A nanobody against an archaeal MoaD/ThiS family protein

The starting design was a 117-residue nanobody (VHH) modelled against a MoaD/ThiS family protein from a Candidatus Bathyarchaeota archaeon. All structures and binding outcomes here came from prediction, and none was measured.

Target sequence, possibly a single domain: MDKYCKHFIVVKFMAILRRTALRPIILFDINEIKLKDLIKIIVLMSNQEFNKRFVFNNLLSSDILVFINGVEIGVLNGLDTILKQGDEVIFLPVVHGGGRSYLIPL

Starting nanobody: QVQLQESGGGLVQAGGSLRLSCAASGSINSDDVMGWYRQAPGKQRELVAVILSGIIIKADSVKGRFTISRDNAKNTVYLQMDSLRPEDTAVYYCNALDFEQDIDKYWGQGTQVTVSS

Predicted complex (target, then binder):
Amino acid sequence: MDKYCKHFIVVKFMAILRRTALRPIILFDINEIKLKDLIKIIVLMSNQEFNKRFVFNNLLSSDILVFINGVEIGVLNGLDTILKQGDEVIFLPVVHGGGRSYLIPL
Amino acid sequence: QVQLQESGGGLVQAGGSLRLSCAASGSINSDDVMGWYRQAPGKQRELVAVILSGIIIKADSVKGRFTISRDNAKNTVYLQMDSLRPEDTAVYYCNALDFEQDIDKYWGQGTQVTVSS
């Protein structure tokens, strides 16, 4: 990881989210923030097409997995998990359909 | 349900200052994210600054010159613009995120800022 990434919270969007994201990777110059508050900032920054997939009922869509430094947030504090400089956040949408379930790979 | 009214735009000489205000009404409170965008003639609307609970994100082009702040008691967001340049000429729009049932961004009507050389 590059030295400048240690000063930022790094957000990466995967799979279908990458198609409509302003950037597939965003560097946030923020010392500390709750994940849910970062999501609100991302929603304000993003276009309507991205947000239709990213959020539902003012919350992150339930079919999007979130990993902080490789750890899924359900093992942490969920959306209340505290992010600090140097953390990597990955948003990975999953797709369920017709008797099959699969993750959308990079 | 959310209404945003900008004020404070106008004509100013390069090097001058302006302070924009955006009064929010309806369901917007101190936990909501608000921001400023601008659109110059012939260009796409671009982010200027965002504020959420004291956390501030600014576009690189305005760092050191523009300051965003919020008065929670008045439910008003300000954009203090110092050291203005002709390239800052644009319509400035306030926006906010609605947290009721749907994710919608609300926009004000915009206020014109014109910086003469």

Residues are numbered sequentially along each chain, without an antibody scheme. The nanobody sat across the target helix carrying K40, I41, V43 and L44. The binder's V33, V50, N95 and K105 surrounded the target's L44, CDR2 covered the target's F28, I30 and I33, and CDR3 reached its V55 and N58. Each step made substitutions in the binder and was compared with the template, the best design up to that point.

1. The first step combined D31S, I55M and D98S. D31 had grazed the target's K40, I55 had rested on its I30 and I33, and D98 had made no lasting contact. The model expected binding to fall sharply, and the template stayed. No reliable pose emerged. The longer, flexible methionine may have fitted poorly, though no substitution was tested alone.

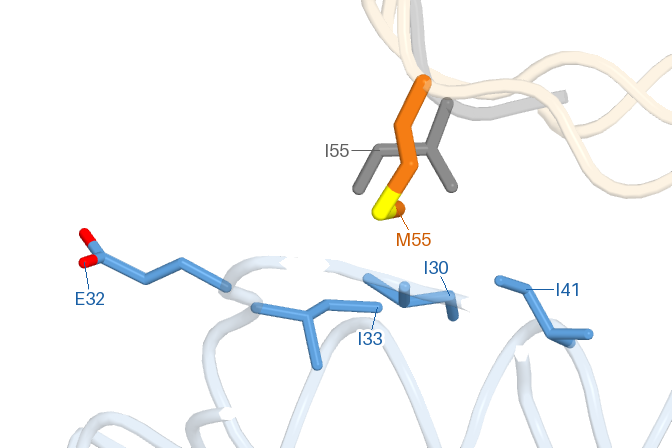
I55M beside the target's I30, I33 and I41, with the old side chain gray, the new one orange and target residues blue. Here and below, any dashes link polar atoms that lie close in one sampled model; the text counts only contacts that most of the models share.

2. D31S was paired with I103V, where the isoleucine had lain against the target's V55 and N58. The result was predicted to bind about as tightly as the template, which was kept. S31 still brushed the target's K40, while V103 kept its packing and added a backbone hydrogen bond to the target's N58. Neither the aspartate's charge nor the isoleucine's extra carbon seemed essential.

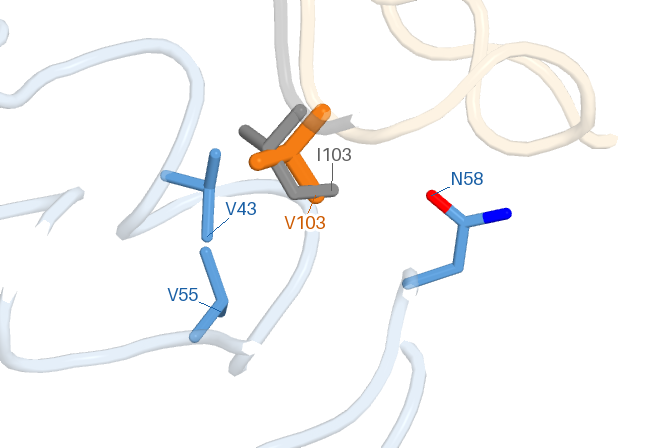
I103V with the target's V43, V55 and N58.

3. F99T accompanied I103V. F99 had covered the target's K40 and N58 and made a backbone hydrogen bond to the latter. Binding was expected to stay level, so the template remained. T99 hardly reached the target's N58, and the binder's E100 lost its bond there, but V103 bonded backbone to backbone with the target's N57. The new bond may have offset the losses.

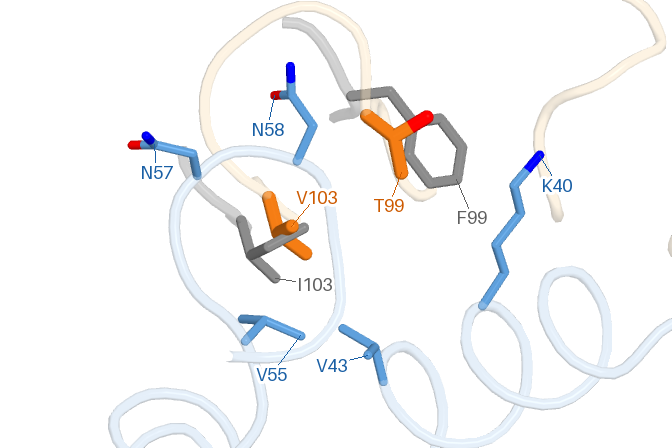
I103V and F99T with the target's K40, V55, N57 and N58.

4. D98G and F99S replaced a residue with no stable contact and the ring lying on the target's K40 and N58. The prediction showed no real change from the template, which stood. S99 only skimmed the target's N58 and the binder's I103 came off it, while G98 gained a backbone hydrogen bond to it. CDR3 appeared able to meet this loop in several ways.

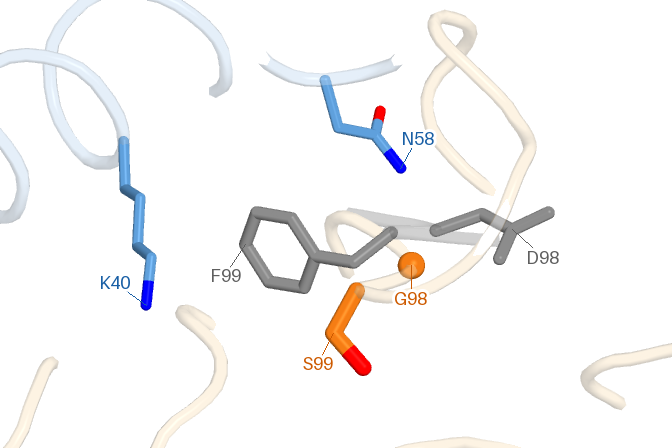
F99S and D98G with the target's K40 and N58.

5. I55L changed the residue on the target's I30 and I33, and D98A one without steady contact. The predicted hold was far looser, the pose was uncertain, and both were dropped. Leucine is as large as isoleucine but branches farther from the backbone, so shape may have mattered at 55, although D98A could have contributed.

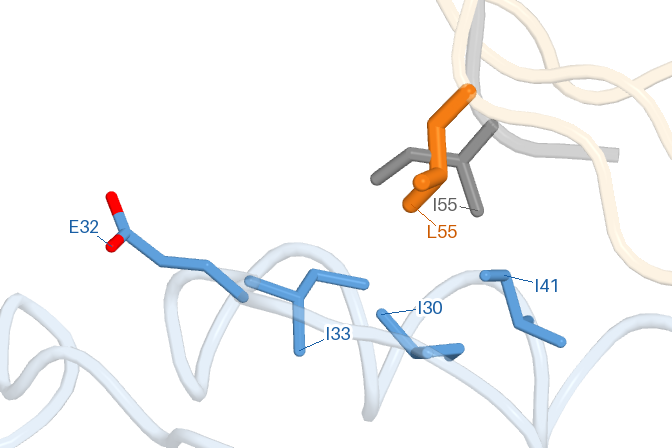
I55L with the target's I30, I33 and I41.

6. I55Y came with L97M, whose leucine had packed against the target's K40 and V43. The model expected binding to fall, and the template was retained. The complex could not be placed with confidence. A ring may have been too bulky against the target's I30 and I33, or methionine a poor replacement on the helix.

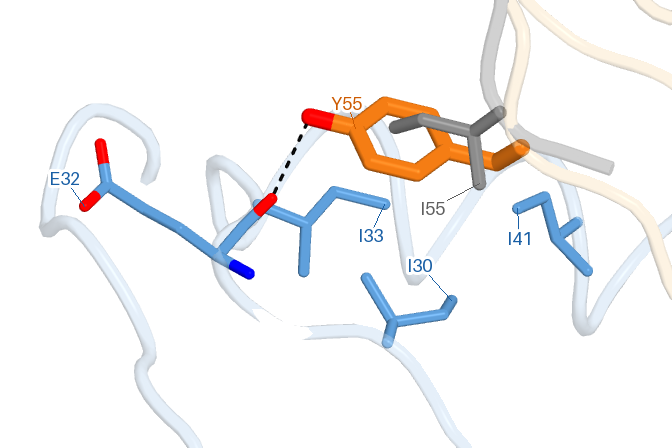
I55Y with the target's I30, E32 and I33.

7. This step made V33D, D98G and K105R. V33 had touched the target's K40 and L44, D98 nothing consistently, and K105 had lain on the target's L44 while hydrogen bonding to its backbone and that of S46. The variant was predicted to bind far more loosely and was set aside, with no dependable pose. D98G had been tolerated in step 4, so suspicion fell on a charge beside the target's leucine or a bulkier donor at the helix end.

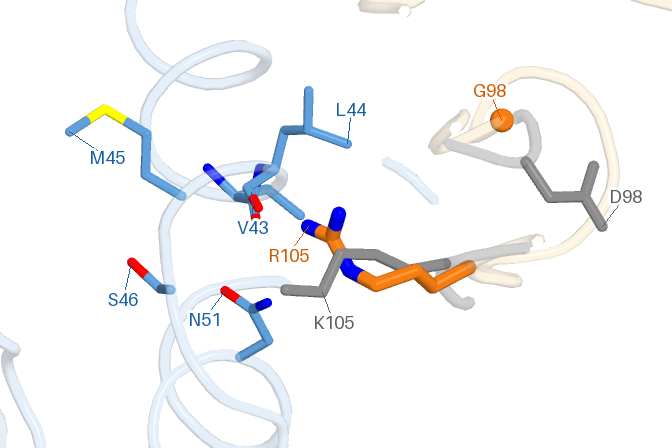
K105R and D98G, overlaid on the template's pose, with the target's L44, M45 and S46.

8. I55T, F99T and Q101G altered the residues on the target's I30 and I33, on its K40 and N58, and at the edge of N58, respectively. Binding was expected to stay about level, leaving the template in place. T55 kept the target's I30, T99 kept its K40, G101 grazed its N57, and the binder's E100 lost its backbone bond. Threonine branches at the beta carbon like isoleucine, which may explain why it was tolerated at 55.

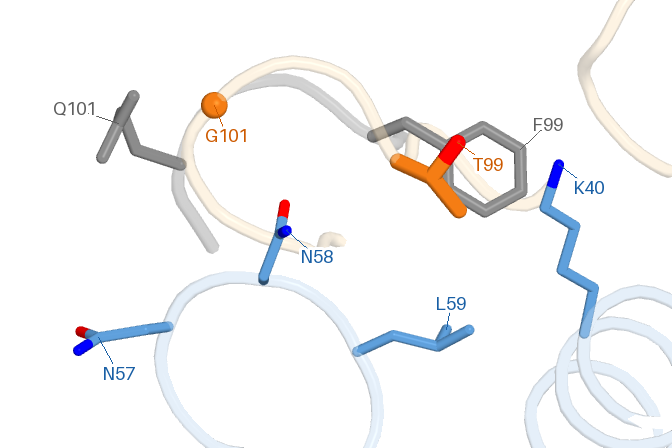
F99T and Q101G with the target's K40, N57 and N58.

9. V33P changed the residue against the target's K40 and L44, and S53G one with no regular contact. The prediction was an improvement, and this became the template. P33 kept the valine's contacts, G53 stayed clear, and the binder's D32 gained a salt bridge to the target's K40. Proline may have stiffened CDR1 and positioned that aspartate, but its effect was not separated from the glycine's.

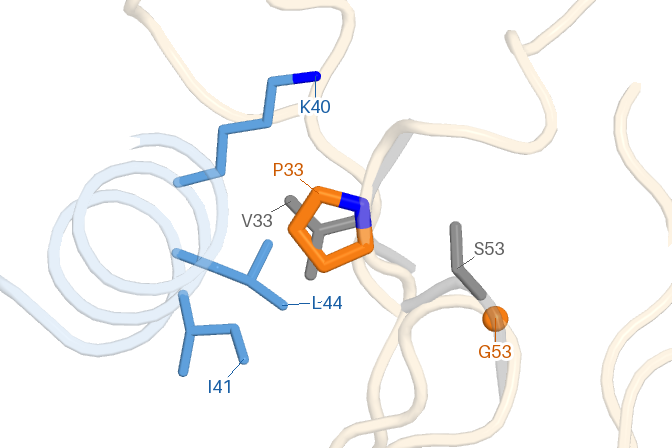
V33P and S53G with the target's K40, I41 and L44.

10. I103V was tried alone, at a residue now resting on the target's V55. The predicted hold was neither tighter nor looser, and it was not adopted. Valine kept that contact and the binder's V50 picked up the target's I41. Either branched hydrophobe seemed adequate here.

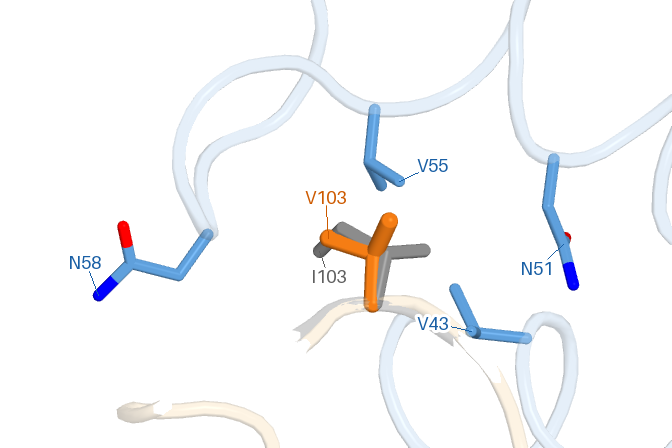
I103V with the target's N51, V55 and N58.

11. P33S replaced the proline lying on the target's K40 and L44. The model expected binding to fall steeply, so proline stayed. No trustworthy pose remained. A small polar serine probably could not cover the target's leucine as valine and proline had.

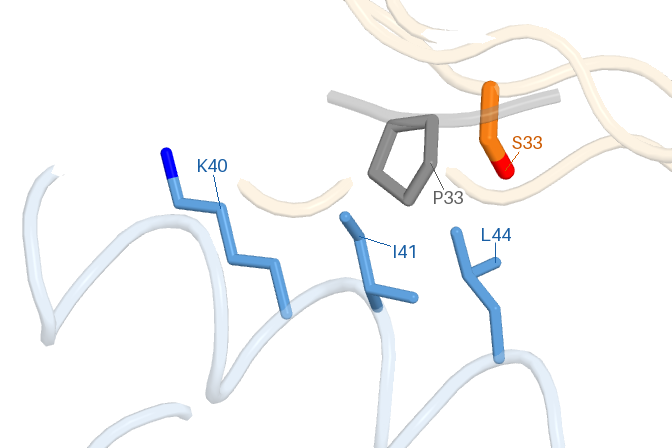
P33S with the target's K40, I41 and L44.

12. P33E put an acid at the same contact with the target's K40 and L44. It was predicted to bind far more loosely than the template and was discarded. Its pose was unresolved. Any attraction to the lysine was probably outweighed by burying charge against the leucine.

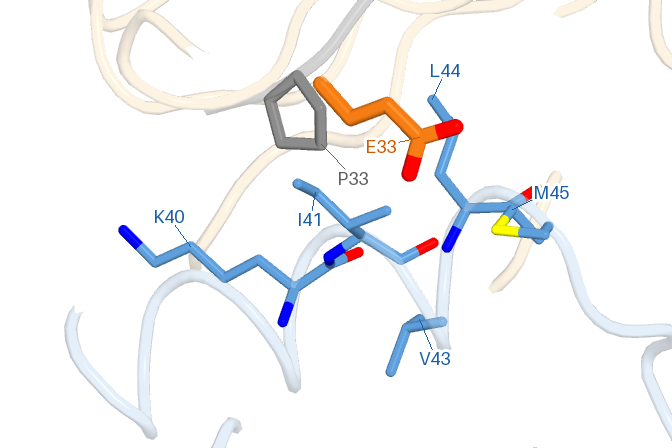
P33E, overlaid on the template's pose, with the target's K40, I41 and L44.

13. P33M, N95D and I103N changed residues that had touched the target's K40 and L44, its L44, and its V55, respectively. Binding was expected to decrease greatly, and the template stood. With no reliable pose, the cause stayed open: methionine may have been too long, and the other two put charge or polarity against hydrophobic side chains.

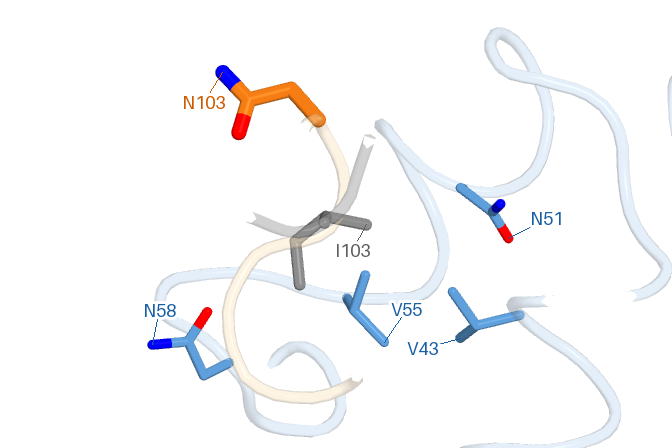
I103N, overlaid on the template's pose, with the target's V43, V55 and N58.

14. I55T was made alone, over the target's I30 and I33. The prediction improved on the template, and the threonine was carried forward. It kept both contacts, and the binder's F99 now reached the target's L59. A smaller beta-branched residue may have let the nanobody settle better, though the local contacts did not explain the gain.

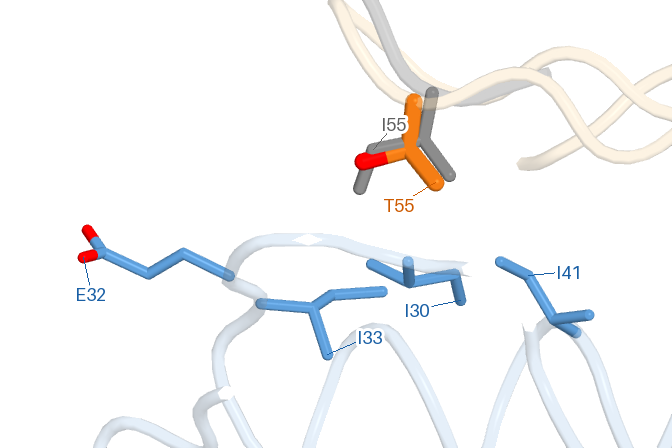
I55T with the target's I30, E32 and I33.

15. F99T, Q101G and I103V went in together. F99 had spread over the target's K40, V43, V55, N58 and L59, Q101 had skimmed its N58, and I103 had met its N51 and V55. The predicted hold was tighter, making this the template. T99 kept only the target's K40, G101 brushed its N57 and N58, and the binder's E100 lost its backbone bond. V103 lay on the target's V55 and N58 and bonded backbone to backbone with its N57. Smaller residues may have let CDR3 fit the loop better, but the credit belonged to the set.

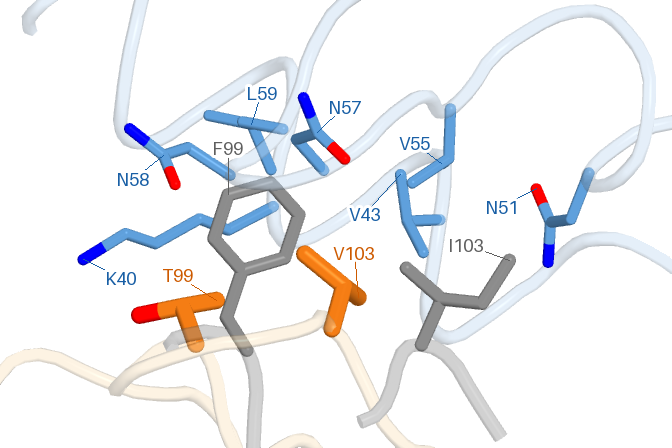
I103V and F99T with the target's K40, V55, N57 and N58.

16. D32Q, G35D and G101Y replaced the salt bridge partner of the target's K40, a glycine near its L44, and a glycine near its N57 and N58. The model expected a large fall in binding, and none was kept. No pose was well supported. The lost charge pair, an acid near leucine, or crowding at the loop could each have been responsible.

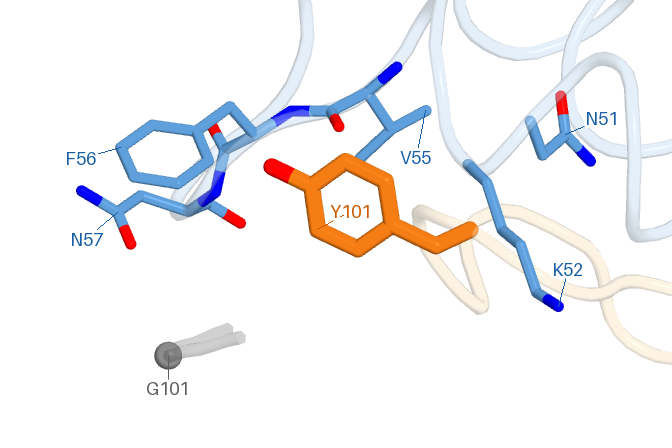
G101Y, overlaid on the template's pose, with the target's V55, F56 and N57.

17. D31N and D32H changed neighbours that had held the target's K40 by a backbone hydrogen bond and a salt bridge, respectively. The variant was predicted to bind far more loosely, and the template remained. The model could not settle on a pose. Since position 31 had accepted serine earlier, losing the acid at 32 seemed the likelier cause.

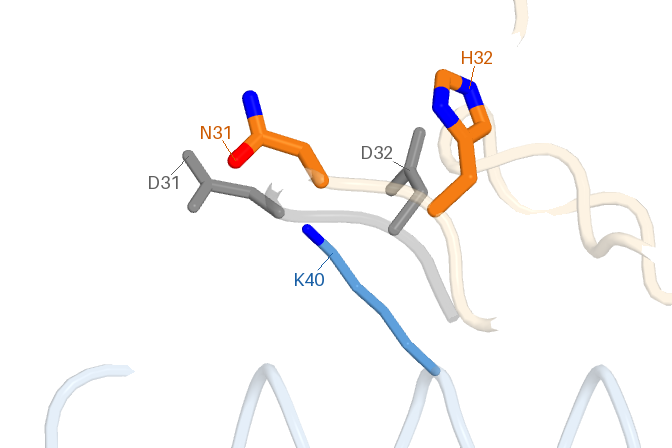
D31N and D32H, overlaid on the template's pose, with the target's K40.

18. G35S, T55V and G101A changed residues that had grazed the target's L44, rested on its I30 and I33, and grazed its N57 and N58, respectively. Binding was expected to decrease, so the template was kept. The new residues made similar contacts, but the binder's N95 came off the target's L44 while its L47 met the target's M45. Serine may have crowded the area around that leucine, though either other substitution could have mattered.

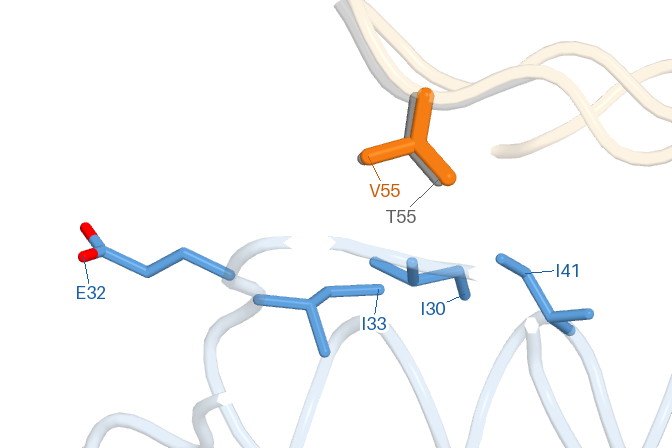
T55V with the target's I30, E32 and I33.

The best design was that of step 15, carrying V33P, S53G, I55T, F99T, Q101G and I103V. It was predicted to bind far better than the start, with a confidently modelled interface.

Final nanobody: QVQLQESGGGLVQAGGSLRLSCAASGSINSDDPMGWYRQAPGKQRELVAVILGGTIIKADSVKGRFTISRDNAKNTVYLQMDSLRPEDTAVYYCNALDTEGDVDKYWGQGTQVTVSS

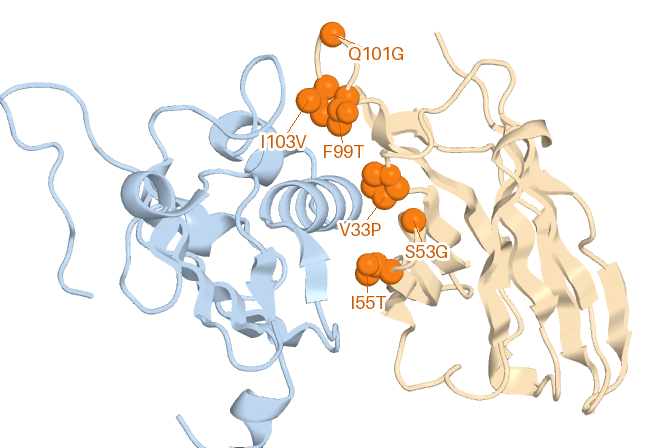
The final complex, with the target pale blue, the binder pale orange and side chains that differ from the start as orange spheres.

The predictions favored a binder built around the target's K40 and L44. Binder position 33 suited a compact nonpolar residue, proline in the best design, while serine or glutamate alone caused a large predicted loss. The binder's D32 paired with that lysine, and both variants lacking it fared badly, though they carried other substitutions. The binder's V50, L52, N95 and L97 covered the helix, with Y37 and K105 hydrogen bonding to its end. These were left intact in the best design, but none was tested alone.

Over the target's I30 and I33, the predictions favored a small beta-branched residue at binder position 55, preferably threonine. The binder's I57 packed alongside, and its K63 formed a salt bridge to the target's D29. At the target's V55, N57 and N58, they favored a trimmed CDR3 combining T99, G101 and V103, with a backbone bond to the loop. They argued against polar or charged residues at binder position 33 and, less conclusively, against acids near the target's L44, removal of the binder's D32, and leucine, methionine or tyrosine at binder position 55.